The target is the bacterial TrpR-like protein YerC/YecD.

Target sequence: MNAKLRTKETAMLCQAFLALEAEEECLAFFEDLLTVQELQSIAQRLAVAQLLDQGQTYEDIARLTGASSATISRVKRALAFGADGYRLVLDRLAKAR

Starting antibody Fv, numbered sequentially along each chain: VH: QVQLLESGAVLARPGTSVKISCKASGFGILLVAIHWVKQRPGQGLEWIGGNIPYWDSTMYDPKFQGRVTITADTSTSTVFMELSSLRSEDTAVYYCARGKNMSLAYWGQGTLVTVSS VL: DIQMTQSPSSLSASVGDRVTITCKASQDIELMVSWYQQKPEKAPKSLIYYATRLEDGVPSRFSGSGSGTDYTLTISSLQPEDFATYYCLQNYLSPYTFGGGTKVEIK

Modelled complex:
């Protein structure tokens, strides 16, 4: 939907993620691709989205994830009004054992 | 299809305990919040607590803390609520509900607990 | 605890009427409100989440609005199947609290 996200670079990045087949492959790629802080930030946002989706409070989410209220509010808006990327992934994760 | 199936109605005496089950089908419960809600006859809804197994996070309304235990068995996709030291005011329907969309999106059929002397 | 003051506690309305139900929170709850419909001897059914978002399969005559402490559920044109009790719920702070309910009756 967002035209700014449609670049040759982002297309290659999407294909690289789709090529990963196991958790250890993901971790190896993330270690090379991201700083520790970048990985922690991305992982935190996903945890916040998952906890929000399940109806957890701001206080519990902050305690469990260390996220700021600003981060929680930003993720909340994306979960409710975004491109449904969180919705897609969270549904698939909930079906997995 | 997402379904929550609760255990059958219970007739109990004061001072005893009851354990209600809520079996999930159509999804795994590891990353899912299952909440419990009480409704006394002719009364409104009252939240009891909830649990997410992945986060090892169990929350209780303080009014029930000490008498209620919520546990989960992820291998059978079943959540349990045990209420001890039963009183007459515990006579109610007890619902389990699945968290989704920042709300309680799917509900079990309810379990009637009747406490009588 | 956050108090959710729901009003009115009951109302009588005719098919086709516009119905509004309000919930007032004792503090700002940042849109963390959901709305439920309950018919006699049935489990509640989710209608609205995040104050304004319609659950899948819920008719478009239902809408939610509000911000801060004041939230509203509106039924634009009441239908026979809408006679039920309605509840709001806040999940901004634990413990989660429901409003007292609004019984919508035929009259």
């Amino acid at each position: 939907m967002n035209a700014k996200l449609r670049t040759k670079e982002t297309a290659m990045l999407c294909q690289a993620f789709l090529a990963l087949e196991a958790e250890e492959e993901c971790l190896a790629f993330f270690e090379d691709l991201l700083t520790v802080q970048e990985l922690q930030s991305i992982a935190q946002r996903l945890a916040v989205a998952q906890l929000l989706d399940q109806g957890q409070t701001y206080e519990d989410i902050a305690r469990l994830t260390g996220a700021s209220s600003a981060t929680i509010s930003r993720v909340k808006r994306a979960l409710a009004f975004g491109a449904d990327g969180y919705r897609l992934v969270l549904d698939r994760l909930a079906k997995a054992r | 299809q997402v379904q929550l199936l609760e255990s059958g109605a219970v007739l109990a005496r004061p001072g005893t305990s009851v354990k209600i089950s809520c079996k999930a089908s159509g999804f795994g419960i590891l990353l899912v919040a299952i909440h419990w809600v009480k409704q006394r006859p002719g009364q409104g809804l009252e939240w009891i607590g909830g649990n997410i197994p992945y986060w090892d996070s169990t929350m209780y309304d303080p009014k029930f803390q000490g008498r209620v235990t919520i546990t989960a068995d992820t291998s059978t996709s079943t959540v349990f609520m045990e209420l001890s030291s039963l009183r007459s005011e515990d006579t109610a329907v007890y619902y389990c509900a699945r968290g989704k969309n920042m709300s309680l999106a799917y509900w079990g059929q309810g379990t009637l607990v009747t406490v009588s002397s | 605890d956050i108090q959710m003051t729901q009003s009115p506690s009951s109302l009588s309305a005719s098919v086709g009427d516009r119905v509004t139900i309000t919930c007032k929170a004792s503090q700002d709850i940042e849109l963390m409100v959901s709305w439920y419909q309950q018919k006699p001897e049935k489990a509640p059914k989710s209608l609205i989440y995040y104050a304004t978002r319609l659950e899948d399969g819920v008719p478009s005559r239902f809408s939610g609005s509000g911000s801060g402490t004041d939230y509203t559920l509106t039924i634009s044109s009441l239908q026979p199947e809408d006679f039920a009790t309605y509840y709001c719920l806040q999940n901004y702070l634990s413990p989660y609290t429901f409003g007292g309910g609004t019984k919508v009756e035929i009259k």

Everything said here about structures and binding comes from computational prediction rather than measurement.

The first variant changes heavy-chain L to Y at position 30, L to Y at position 31 and K to Y at position 100, and is predicted to boost binding. In CDR-H1, L30 only grazes the target's R97, whereas Y30 lies against it and forms a backbone hydrogen bond with it. Y31 keeps the backbone bond to the target's Q50 and adds contact with L93 and R97. In CDR-H3, Y100 trades the lysine's salt bridge with the target's D91 for hydrogen bonds and packing with both R87 and D91. Tyrosine plausibly suits these long, charged side chains because it offers a broad face and a polar tip, though this variant cannot separate the mutations' contributions. It becomes the parent sequence.

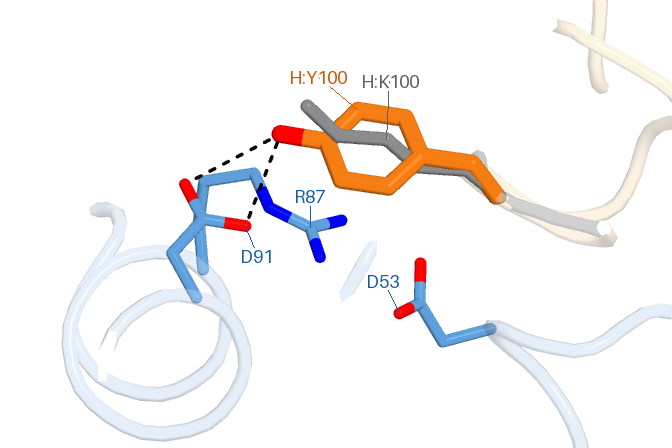
Heavy-chain K to Y at position 100 beside the target's D53, R87 and D91, with the old side chain in gray, the new one in orange and target residues in blue. The close-ups each come from a single predicted structure, whose polar contacts are dashed; only those that persist from model to model count as bonds in the text.

Changing heavy-chain G to S at position 99 is predicted to diminish binding sharply. The glycine in CDR-H3 bonds to the target's Q54 through its backbone. Serine presses against Q54 and hydrogen-bonds to the target backbone from D53 to G55, but neighboring heavy-chain Y100 loses its backbone bond with D53. The loop probably sits too close to the target to take a side chain here without shifting. Glycine stays.

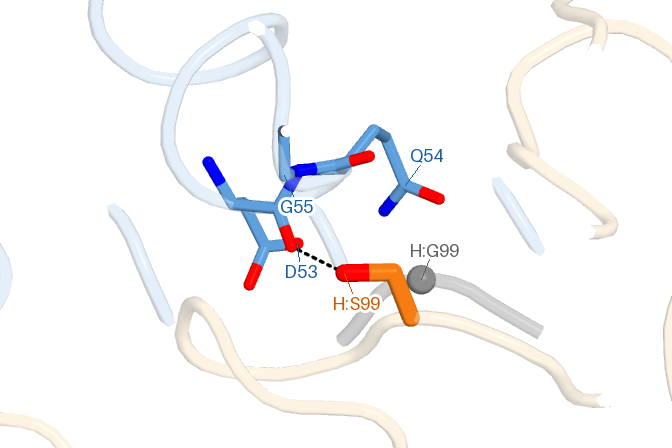
Heavy-chain G to S at position 99, with the target's D53, Q54 and G55.

With light-chain S to Q at position 94, predicted binding is diminished. This CDR-L3 serine only brushes the target's T57. The longer glutamine reaches a hydrogen bond with the target's D60, while heavy-chain M59 loses contact with that same residue. The new bond may come at the expense of the existing packing, and the mutation is dropped.

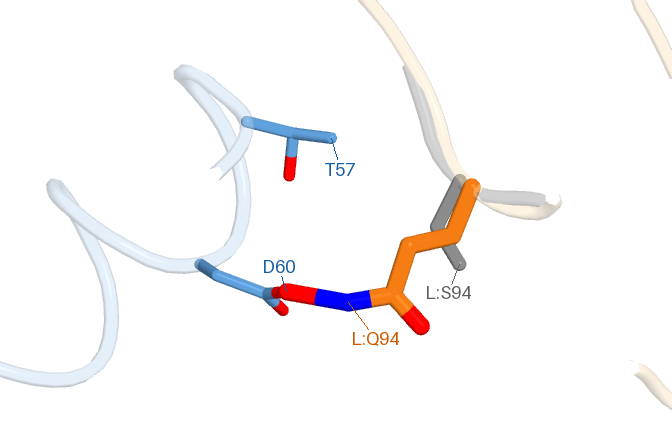
Light-chain S to Q at position 94, with the target's T57 and D60.

A variant combining heavy-chain N to K at position 101, heavy-chain M to H at position 102 and light-chain R to F at position 53 is predicted to diminish binding. K101 loses the asparagine's hydrogen bond to the target's R87 and brings a positive charge near that arginine. H102 bonds to the backbone of the target's L52 and touches G55, but gives up the methionine's packing against L52, K76, L79 and A80. In CDR-L2, F53 still meets the target's F81 but cannot make the arginine's bond to the A80 backbone. Any of these losses could matter, and none of the mutations is kept.

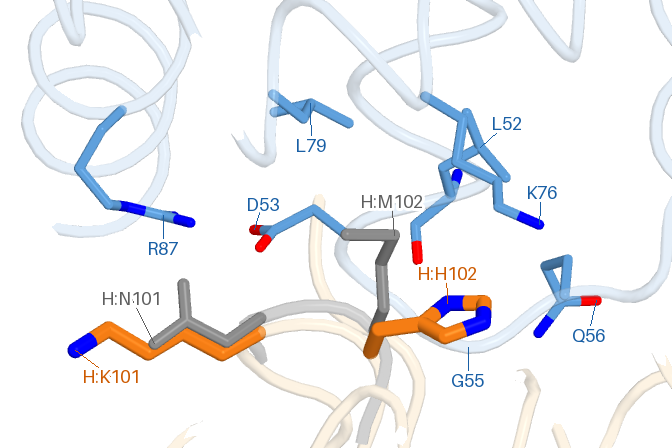
Heavy-chain M to H at position 102 and N to K at position 101, with target residues including L52, D53, K76, L79 and R87.

Heavy-chain I to L at position 52, together with light-chain T to S at position 52 and E to Q at position 55, is predicted to boost binding. In CDR-H2, the leucine keeps the isoleucine's contact with the target's Q56 and also reaches L51, perhaps because it branches farther from the backbone. Light-chain position 52 skims the target's F81 before and after, and light-chain position 55 has no lasting contact in either form. The added hydrophobic contact is the most visible explanation, but it is not tested alone. All three mutations enter the parent sequence.

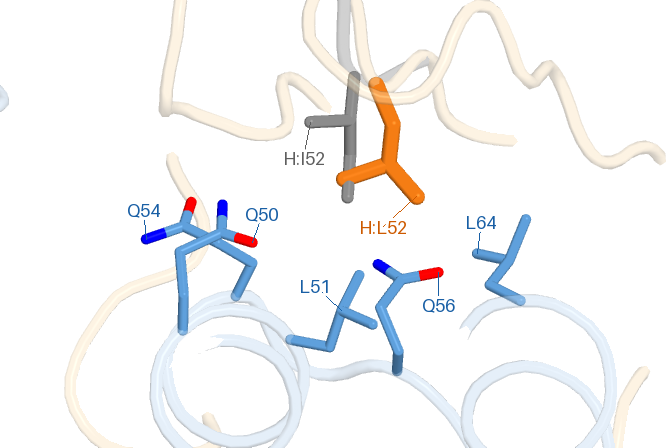
Heavy-chain I to L at position 52, with the target's Q50, L51, Q54, Q56 and L64.

A large drop in predicted binding follows heavy-chain V to Y at position 32. Valine sits at the edge of contact with the target's Q54 and A94, and tyrosine rests against both. However, heavy-chain G28 and Y30 lose their backbone bonds to the target's A94 and R97, and heavy-chain A33 loses its packing against Q54. The ring seems to push CDR-H1 out of place, so valine is retained.

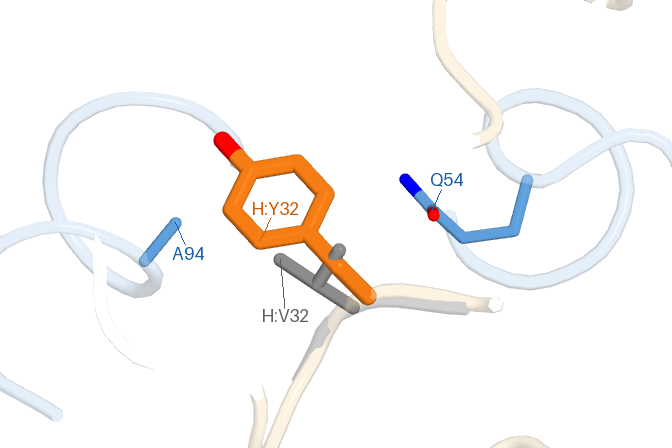
Heavy-chain V to Y at position 32, with the target's Q54 and A94.

Replacing heavy-chain Y with T at position 31 is predicted to diminish binding. The backbone bond to the target's Q50 survives, but threonine does not cover L93 and R97 as the ring does, and heavy-chain L52 slips off the target's L51. This suggests that the bulk of the side chain matters here. The parent sequence keeps its tyrosine.

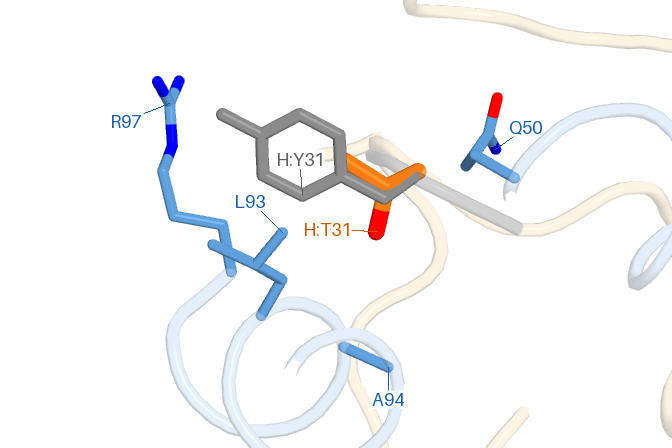
Heavy-chain Y to T at position 31, with the target's Q50, L93, A94 and R97.

The next variant changes heavy-chain L to Y at position 52, S to H at position 57 and S to R at position 103, and is predicted to diminish binding greatly. Y52 adds contacts with the target's Q50 and Q54, including a hydrogen bond to Q50. H57 bonds to the target's D60 and leans on L64, where serine makes little contact, while R103 loses the serine's faint contact with D53. Elsewhere, hydrogen bonds break between heavy-chain Y31 and the target's Q50, heavy-chain N101 and R87, and light-chain N91 and G55. The larger residues may gain their contacts by displacing other loops, and the variant is set aside.

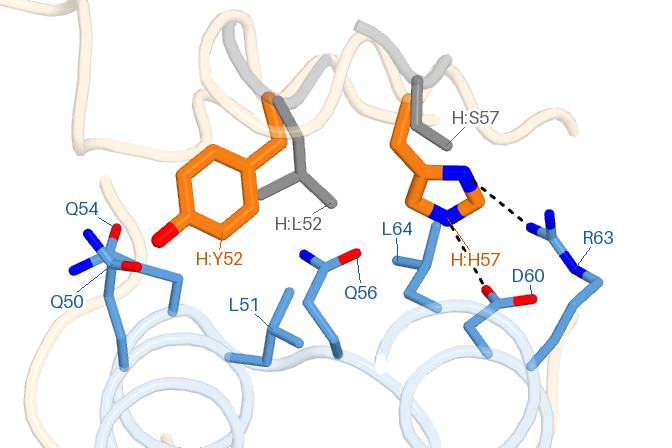
Heavy-chain L to Y at position 52 and S to H at position 57, with target residues including Q50, L51, Q54, D60 and L64.

Light-chain Y to H at position 92 is predicted to boost binding. Both rings lie against the target's Y58, but with histidine this CDR-L3 position also forms a backbone hydrogen bond with Y58. Light-chain R53 gains contact with the target's A80, while heavy-chain W55 loses contact with T65 and light-chain E30 loses its backbone bond to K76. The smaller ring may let the loop settle closer to the target. Histidine joins the parent sequence.

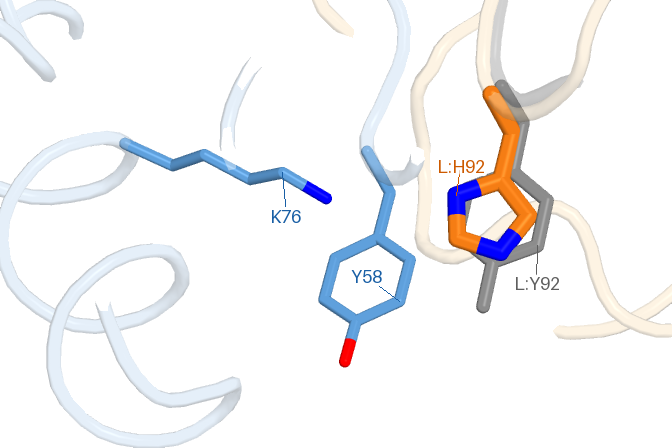
Light-chain Y to H at position 92, with the target's Y58 and K76.

Predicted binding is diminished by the combination of heavy-chain G to Y at position 26, heavy-chain G to M at position 99 and light-chain Y to F at position 96. Y26 finds no stable partner, where glycine grazes the target's K95. F96 keeps contact with the target's T57 but loses the tyrosine's hydrogen bond and packing with G55. M99 presses against the target's Q54 and G55, and heavy-chain H35 and Y100 lose their bonds to the backbone of Q54 and D53. The loss at Y100 echoes the serine variant and again suggests crowding at position 99, although the other mutations may contribute. The parent sequence is unchanged.

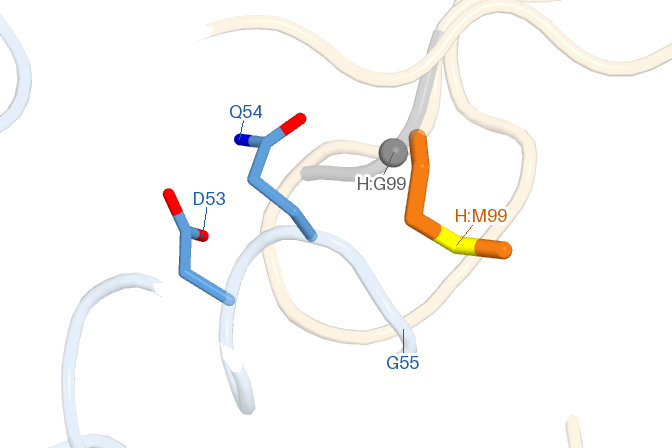
Heavy-chain G to M at position 99, with the target's D53, Q54 and G55.

Heavy-chain G to Q at position 26, heavy-chain W to I at position 55 and light-chain L to T at position 93 together are predicted to diminish binding severely. Position 26 stays marginal to the target's K95. In CDR-H2, tryptophan spans the target's A47, L51 and L64 and hydrogen-bonds to Q50, whereas isoleucine reaches only L51. T93 gives up the leucine's packing against the target's Y58 and E59. Losing the broad indole ring is a likely cause, though not an isolated one, and none of these mutations is carried forward.

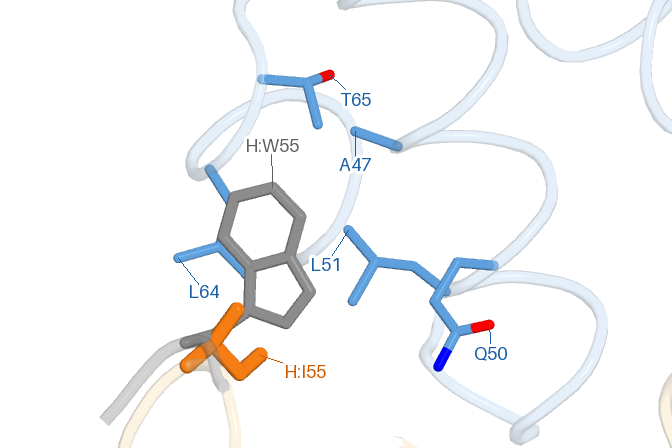
Heavy-chain W to I at position 55, with the target's A47, Q50, L51, L64 and T65.

Changing heavy-chain P to E at position 53 leaves predicted binding about the same. Neither residue makes sustained contact with the target, and only modest shifts appear elsewhere, which fits a CDR-H2 position outside the binding surface. Proline remains.

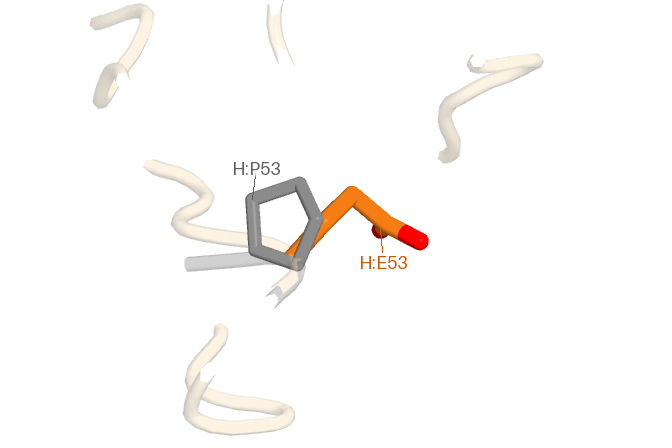
Heavy-chain P to E at position 53, with no target residue near enough to be drawn.

Heavy-chain Y to F at position 31 is predicted to have little effect on binding. Phenylalanine preserves the backbone bond to the target's Q50 and the contact with L93 and R97. Taken with the threonine variant, this implies that the ring matters and its hydroxyl is dispensable. Tyrosine stays in the parent sequence.

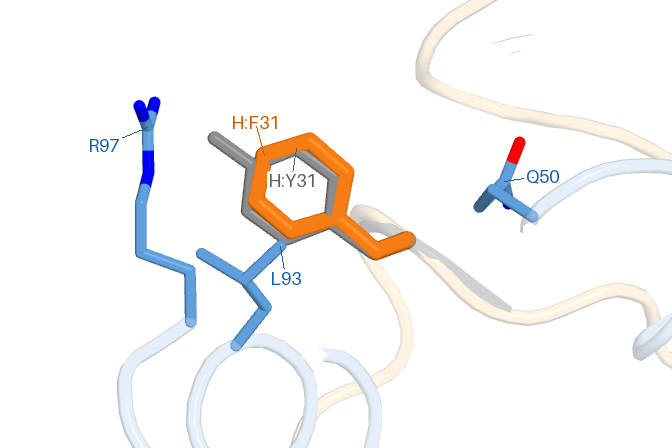
Heavy-chain Y to F at position 31, with the target's Q50, L93 and R97.

Mutating heavy-chain Y to L at position 100 is predicted to diminish binding. Leucine keeps the backbone bond with the target's D53 but loses the hydrogen bonds and packing with R87 and D91. A shorter, purely nonpolar side chain appears poorly matched to this charged pair, and tyrosine is kept.

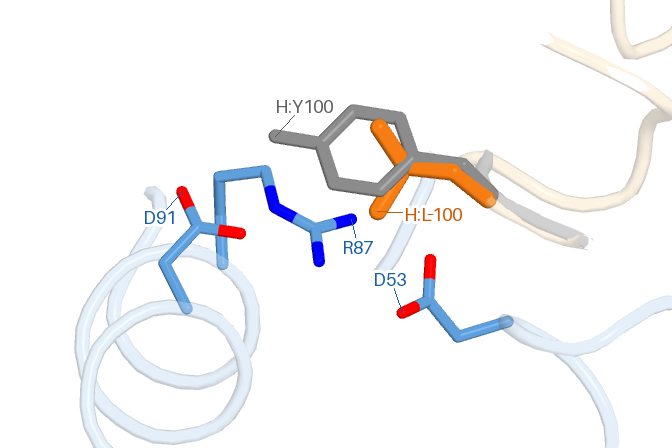
Heavy-chain Y to L at position 100, with the target's D53, R87 and D91.

Light-chain Y to L at position 96 is predicted to boost binding. Tyrosine bonds to the backbone of the target's G55 and rests against G55 and T57, while leucine only brushes them. The contacts do not explain the gain, but it suggests that this hydrogen bond is not essential. Leucine is carried forward.

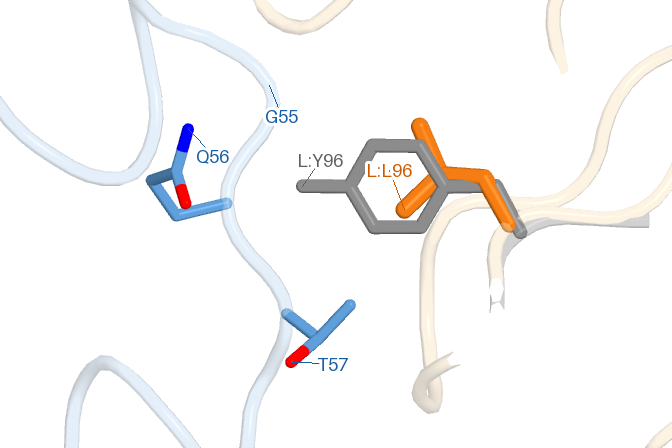
Light-chain Y to L at position 96, with the target's G55, Q56 and T57.

This variant is the best overall, with a confidently modelled interface and far better predicted binding than the starting design. It carries heavy-chain Y30, Y31, L52 and Y100, and light-chain S52, Q55, H92 and L96.

Final sequence: VH: QVQLLESGAVLARPGTSVKISCKASGFGIYYVAIHWVKQRPGQGLEWIGGNLPYWDSTMYDPKFQGRVTITADTSTSTVFMELSSLRSEDTAVYYCARGYNMSLAYWGQGTLVTVSS VL: DIQMTQSPSSLSASVGDRVTITCKASQDIELMVSWYQQKPEKAPKSLIYYASRLQDGVPSRFSGSGSGTDYTLTISSLQPEDFATYYCLQNHLSPLTFGGGTKVEIK

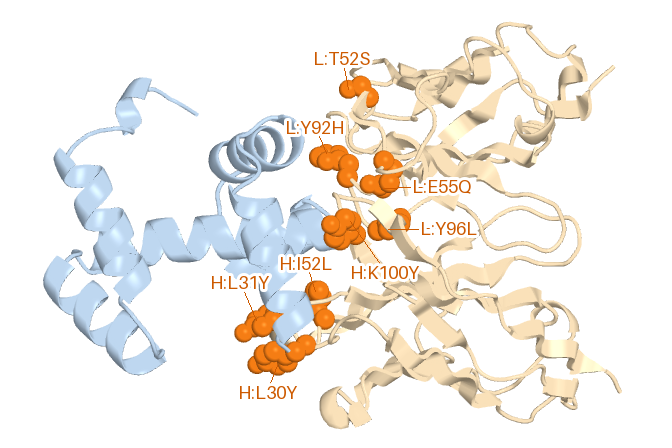
The final complex, with the target in pale blue, the antibody in pale orange and side chains that differ from the start as orange spheres.

The predictions favor a binder that holds the target's D53 to G55 segment through hydrogen bonds involving the backbone, made by heavy-chain A33, H35 and positions 99 to 102, and by light-chain N91. Around that center, they favor an aromatic ring at heavy-chain position 31 for the target's L93 and R97, and tyrosine at heavy-chain position 100 for R87 and D91. With less direct evidence, they support heavy-chain Y30 against the target's R97, heavy-chain L52 and W55 on the hydrophobic surface around L51, and heavy-chain N101 and M102 against R87 and the K76 to A80 stretch. On the light chain, they favor histidine at position 92 beside the target's Y58 and leucine at position 96, with R53 and L93 retained.

The predictions disfavor any side chain tried at heavy-chain position 99, a large ring at heavy-chain position 32, glutamine at light-chain position 94, and the smaller replacements tried for the rings at heavy-chain positions 31 and 100. Above all, they disfavor new contacts that come at the cost of the backbone bonds holding CDR-H1 and CDR-H3 against the target.